The target is the phosphocarrier protein HPr from Mycoplasmataceae.

Target sequence: MKKINVTIIDPVGLHARPASVVVQAANEFESDITIKNGSHEGNLKSIMNVMAMQISEGTNIDIIANGSDEEKAIEKLNEVLKTNKLI

Starting nanobody sequence: QVQLVESGGGLVQAGGSLRLSCAASGRASKIHSVGWFRQAPGKEREFVAAIIRSSGSTYYADSVKGRFTISRDNAKNTVYLQMNSLKPEDTAVYYCAAILAEGLDVTDIEFYPYWGQGTQVTVSS

Backbone model:
């Protein structure tokens, strides 16, 4: 199991287009990938779940990968978040 | 690690036909849908057609409906675009692109993170 903790800095948060970028990167991997926002958590591979979490600018989240490719999954997700200036 | 390679472009006279192929490799089994887009000189890249791999559901831009047919061969990880009754206005670089997640608008270029390098289609009058 691998985890990162990050804070969203994008002014519109993880909505529509930013959310789709992260969700699609997660879908490259076999690992189960969870996103946590305090009391809310769910599957990071689901665009519906991420949109429903209504993650805004300044929100602190955990991303947790568990599976055979968990290290590569976390590495890729961190890279995608940084490259797209979401963190 | 999804890689897409287009092939089948070329020069054809108006009224003719071409068949484009989009071959996927790497994590190709993770692809949810494939779309074709095109970019004519001096214009923005525009949606042409899309197919959902699992259901076979298809979507077409109005400008190509009835002339173009998108299909897939999941065993070969390949999507095809059959282009019939070609017009000079169809001249463009054609790109295939992929979406991995379900629930996204497959006609919206903004949701496609994975792209091929493109293949030129030139339709002479």
């Amino acid at each position: 199991m691998k985890k990162i903790n990050v804070t969203i800095i994008d002014p519109v948060g993880l909505h529509a287009r930013p959310a789709s970028v992260v969700v699609q990167a997660a879908n490259e991997f076999e690992s189960d990938i969870t996103i946590k926002n305090g009391s809310h958590e769910g599957n990071l591979k689901s665009i519906m779940n991420v949109m429903a979490m209504q993650i805004s600018e300044g929100t602190n989240i955990d991303i947790i990968a568990n599976g055979s490719d968990e290290e590569k999954a976390i590495e890729k997700l961190n890279e995608v978040l940084k490259t797209n200036k979401l963190i | 690690q999804v890689q897409l390679v287009e092939s089948g472009g070329g020069l054809v006279q108006a009224g003719g036909s071409l068949r484009l192929s989009c071959a996927a490799s790497g994590r190709a089994s993770k692809i949810h849908s494939v779309g074709w887009f095109r970019q004519a000189p001096g214009k923005e890249r525009e949606f042409v057609a899309a197919i959902i791999r699992s259901s076979g559901s298809t979507y077409y831009a109005d400008s190509v409906k009835g002339r173009f047919t998108i299909s897939r061969d999941n065993a070969k990880n390949t999507v095809y675009l059959q282009m019939n009754s070609l017009k000079p206005e169809d001249t463009a670089v054609y790109y295939c692109a992929a979406i991995l997640a379900e629930g996204l608008d497959v006609t919206d270029i903004e949701f496609y993170p994975y792209w091929g390098q493109g293949t030129q289609v030139t339709v002479s009058s």

All structures and binding outcomes described here come from computation, and none has been measured.

The first mutant, A101S in the nanobody's CDR3 (residues are numbered sequentially along each chain), is expected to leave affinity about the same. Alanine only grazes the target's V23, Q24 and N27. Serine also comes near K45 and I47, but its hydroxyl gains no firm contact. The starting design remains the baseline.

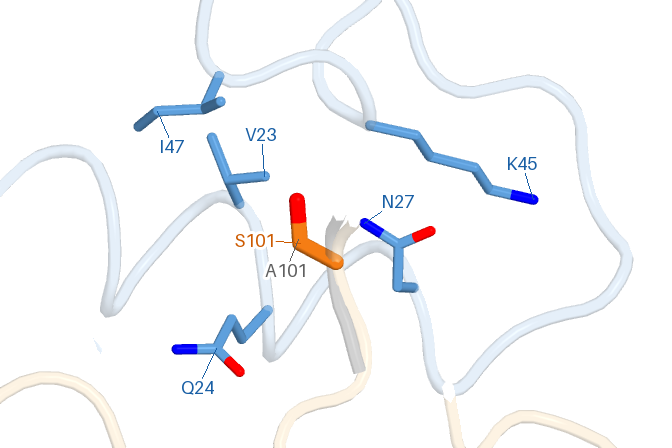
A101S beside target V23, Q24, N27, K45 and I47, with the old side chain in gray, the new one in orange and target residues in blue. These views use one predicted model apiece and draw its polar contacts as dashes; the text counts only contacts that most of the models share.

E102L, one position along, is expected to reduce affinity. The glutamate merely brushes target I47, and the leucine mutant has no reliable modelled pose, so the contacts do not explain the loss.

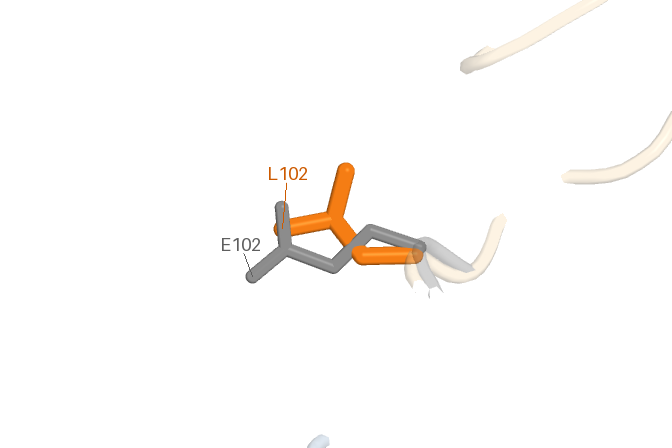
E102L, with no target residue near enough to be drawn.

For F111Q in CDR3, the prediction is reduced affinity. Phenylalanine rests against target S20 while its backbone hydrogen-bonds to Q24. Glutamine keeps the backbone bond and adds a hydrogen bond to S20, but neither it nor the binder's L104 now packs against that serine. The new polar bond apparently cannot repay the lost packing.

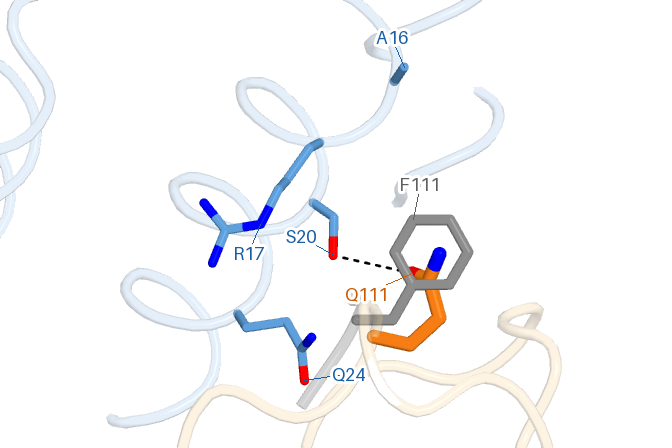
F111Q with target A16, R17, S20 and Q24.

In CDR1, K30Y is expected to reduce affinity. Lysine forms a salt bridge with target E30, whereas the uncharged tyrosine lies against E28. In this setting the charge pair seems worth more than the ring contact.

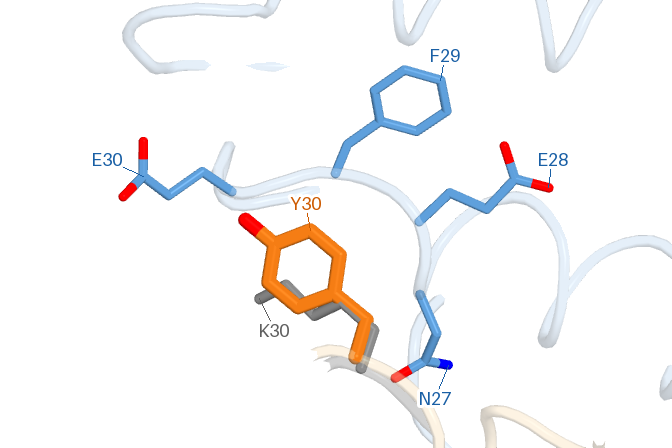
K30Y with target N27, E28, F29 and E30.

A101P is expected to reduce affinity sharply. Alanine's light contacts with target V23, Q24 and N27 give way to a complex that cannot be modelled with confidence. Since serine is tolerated here, proline's restricted backbone may be distorting CDR3.

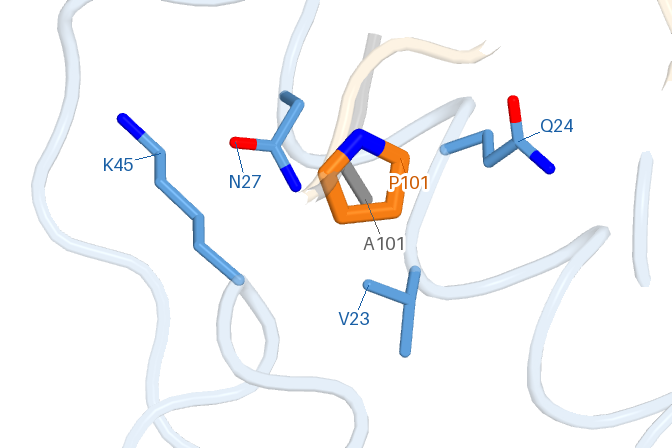
A101P with target V23, Q24, N27 and K45.

A large drop in affinity is predicted for I99F. This CDR3 isoleucine scarcely reaches target Q24, and with phenylalanine the binder finds no dependable pose. So slight a contact cannot account for the drop, which may instead reflect a role in supporting the loop.

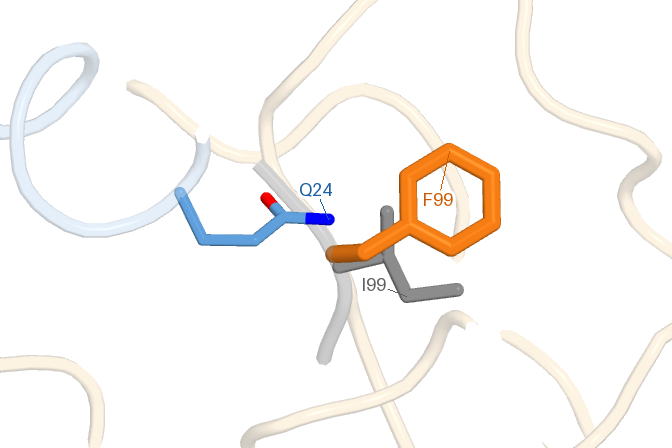
I99F with target Q24.

L100A is expected to reduce affinity. This CDR3 leucine packs against target N27 and E28, and its backbone hydrogen-bonds to Q24. The alanine mutant's placement is uncertain, plausibly because a methyl group is too small to cover that stretch of helix.

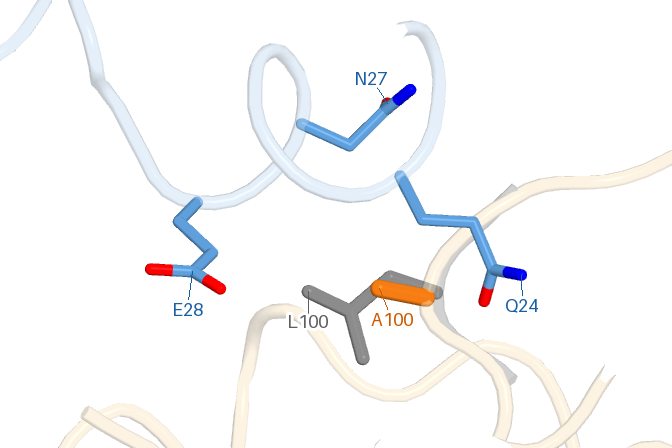
L100A with target Q24, N27 and E28.

The double mutant K30R/L100N has lower predicted affinity. It alters both the lysine paired with target E30 and the leucine lying on N27 and E28, and no trustworthy pose results. Arginine keeps the charge while asparagine gives up hydrophobic surface, but their effects cannot be separated.

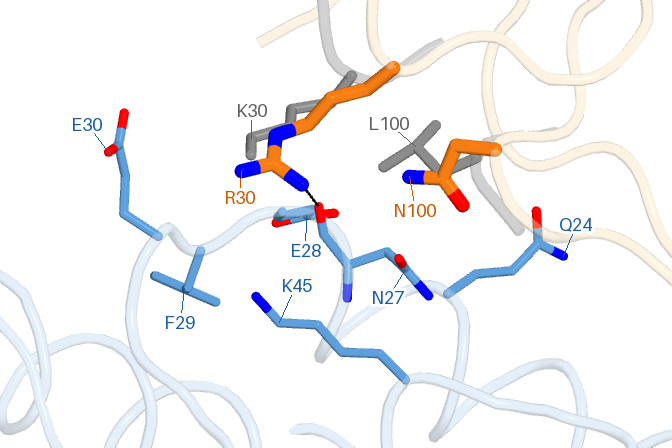
K30R/L100N with target Q24, N27, E28, F29, E30 and K45.

With E110D in CDR3, affinity is expected to stay much as it is. The shorter aspartate preserves the salt bridge to target R17 and also packs against it, suggesting that either acid can serve. The baseline keeps its glutamate.

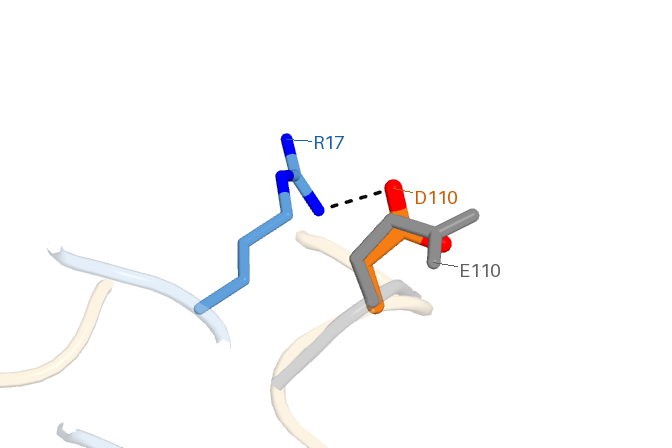
E110D with target R17.

K30Y/L100Y is expected to make little difference to affinity. Y30 again trades the salt bridge with target E30 for contact with E28. Y100 retains the leucine's contacts and adds packing on Q24, while the binder's R27 now lies against target F29. Because K30Y alone is unfavorable, the larger residue at 100 appears to compensate. Neither mutation is carried forward.

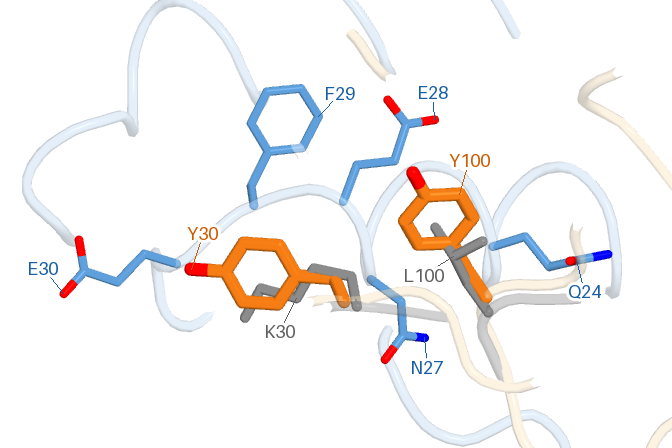
K30Y/L100Y with target Q24, N27, E28, F29 and E30.

R27K/G103D is expected to enhance affinity. In CDR1, lysine reproduces the arginine's contacts: a salt bridge to target D69, a hydrogen bond to the backbone of E28 and packing on E28. In CDR3, glycine hardly touches target I47, whereas aspartate packs against M48, and the binder's A101 settles onto Q24. The added packing is a plausible cause, although neither mutation is tested alone. This mutant becomes the baseline.

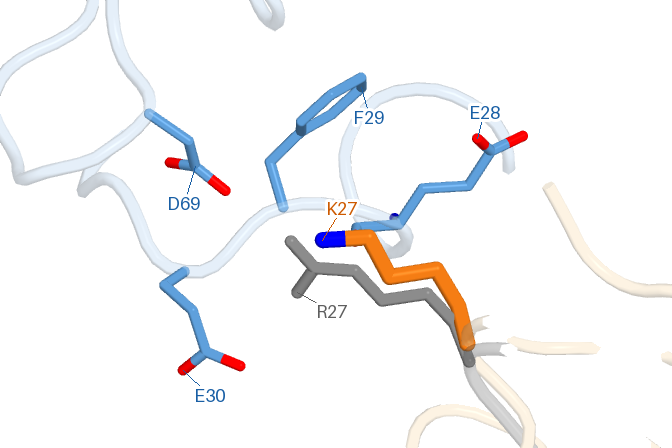
R27K with target E28, F29, E30 and D69.

On that background, D103Q is expected to reduce affinity greatly. Aspartate sits against target M48, but the glutamine mutant has no credible pose. The longer, neutral side chain may fit the loop poorly, though length and charge change together.

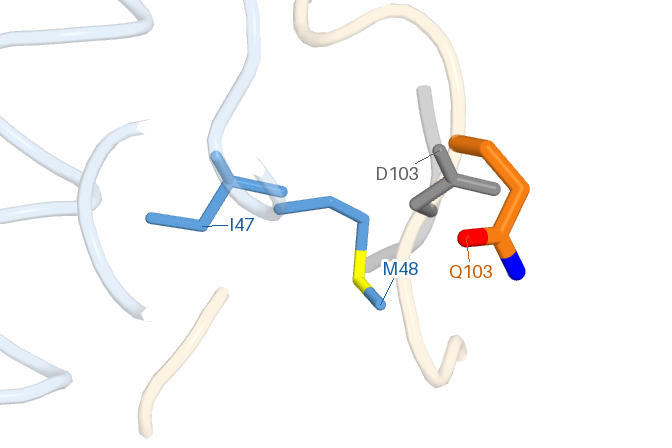
D103Q with target I47 and M48.

Predicted affinity falls steeply with I99V. Valine, like isoleucine, only skims target Q24, so the contacts offer no explanation. With both a smaller and a larger residue faring badly, the position may need an exact fit within the binder.

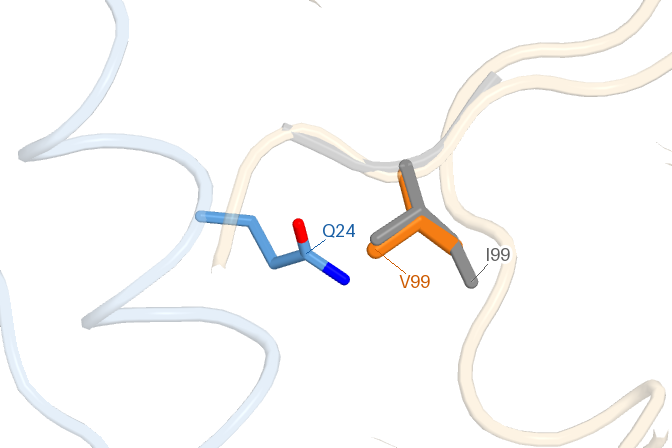
I99V with target Q24.

Y114K, in CDR3, is expected to enhance affinity. Tyrosine hydrogen-bonds to target E28 and packs against it, while lysine forms a salt bridge with it. The binder loses packing between L100 and target N27 and between A101 and target Q24, yet pairing the glutamate with a positive charge seems to outweigh this. K114 joins the baseline.

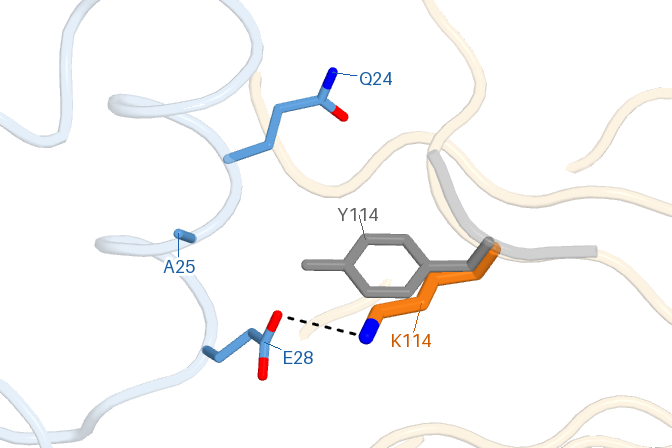
Y114K with target Q24, A25 and E28.

K27G/L100K is expected to reduce affinity by a wide margin. Glycine removes the side chain that bonds to target D69 and the E28 backbone, and lysine replaces the leucine resting on E28. No convincing pose remains, and either change or both could be responsible.

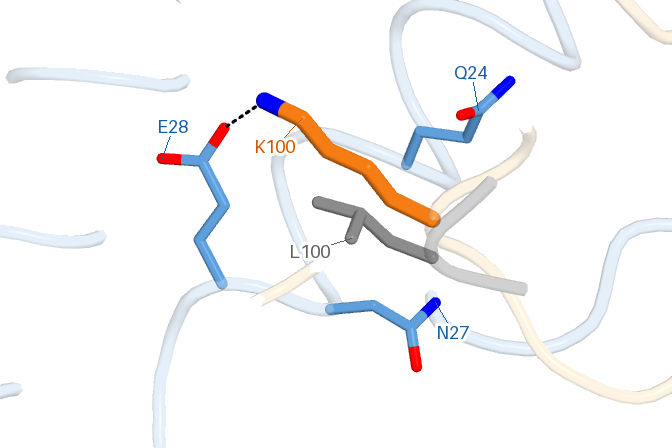
L100K with target Q24, N27 and E28.

The prediction for I99L is reduced affinity. Leucine packs on target Q24, which isoleucine only grazes, and the binder's A101 gains packing and a backbone hydrogen bond there too. Extra contacts thus need not make a better design. Isoleucine's particular shape may matter to the loop in a way these contacts do not show.

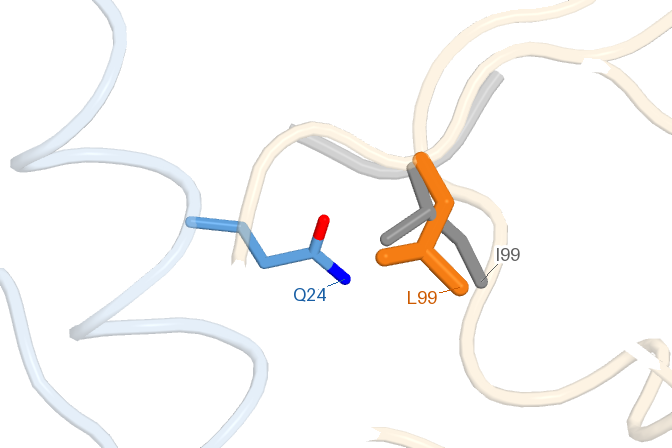
I99L with target Q24.

P113L in CDR3 is expected to enhance affinity. Proline packs against target Q24 alone, while leucine holds that contact and also reaches V21. Covering this nonpolar side chain on the target helix probably supplies the gain, and L113 enters the baseline.

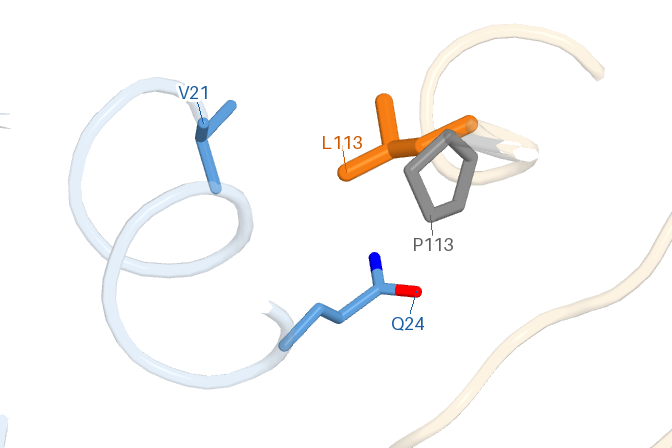
P113L with target V21 and Q24.

For D103N/F111S, a severe reduction in affinity is expected. N103 still lies against target M48, though without a charge. S111 keeps the backbone bond to Q24, but both it and the binder's L104 lose their packing on S20. The resemblance to F111Q points toward the missing ring, although D103N may also contribute.

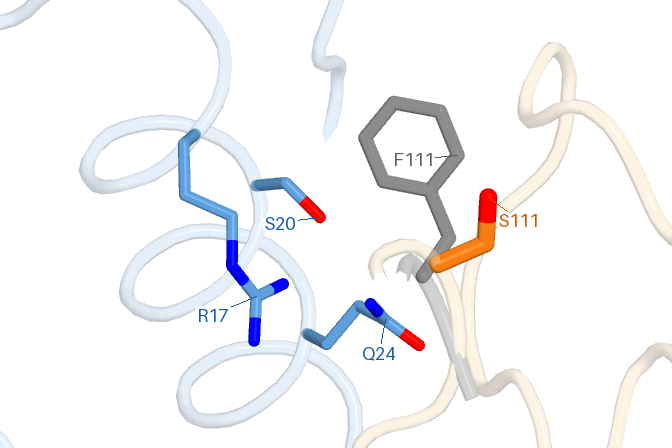
F111S with target R17, S20 and Q24.

L113N is expected to reduce affinity. Where leucine packs against target V21 and Q24, the polar asparagine makes only glancing contact with them and with S20. This supports the inference that position 113 benefits from a hydrophobic side chain long enough to reach V21.

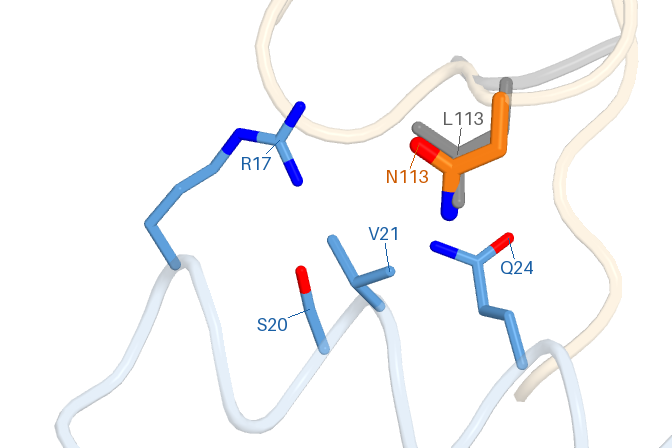
L113N with target R17, S20, V21 and Q24.

The best design overall is R27K/G103D/P113L/Y114K, which has a confidently modelled interface and far higher predicted affinity than the starting nanobody.

Final sequence: QVQLVESGGGLVQAGGSLRLSCAASGKASKIHSVGWFRQAPGKEREFVAAIIRSSGSTYYADSVKGRFTISRDNAKNTVYLQMNSLKPEDTAVYYCAAILAEDLDVTDIEFYLKWGQGTQVTVSS

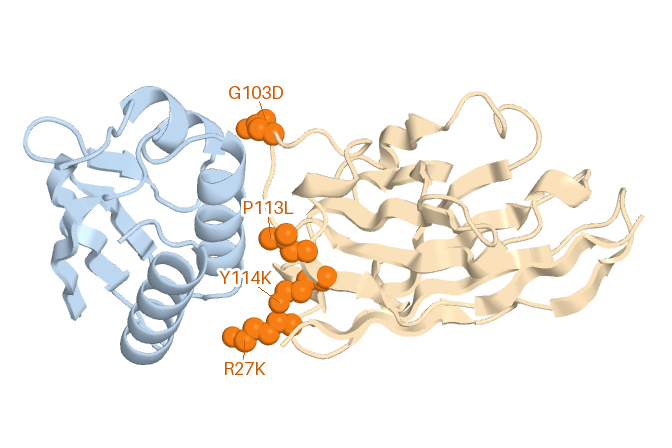
The final complex, with the target in pale blue, the binder in pale orange and side chains that differ from the start as orange spheres.

Against this target, the predictions favor a CDR3 that covers the helix running from R17 to E28 with sizeable hydrophobic side chains. The binder's L100 lies on target Q24 and E28, L104 on S20, Q24 and I47, F111 on S20, and L113 on V21 and Q24. The backbones of binder residues 100 and 111 also hydrogen-bond to Q24, making it the hub of the interface. Tyrosine appears acceptable at 100, at least alongside Y30, and aspartate is the preferred residue tried at 103, against target M48.

Around this core, the predictions favor complementary charges: the binder's K27, K30 and K114 for target D69, E30 and E28 respectively, and either acid at binder position 110 for target R17. They disfavor alanine at 100, polar replacements at 111 and 113, glutamine at 103 and loss of the charge at 30 without compensation. They also argue against replacing I99, or placing proline at 101 or leucine at 102, even though the original residues there make little contact with the target.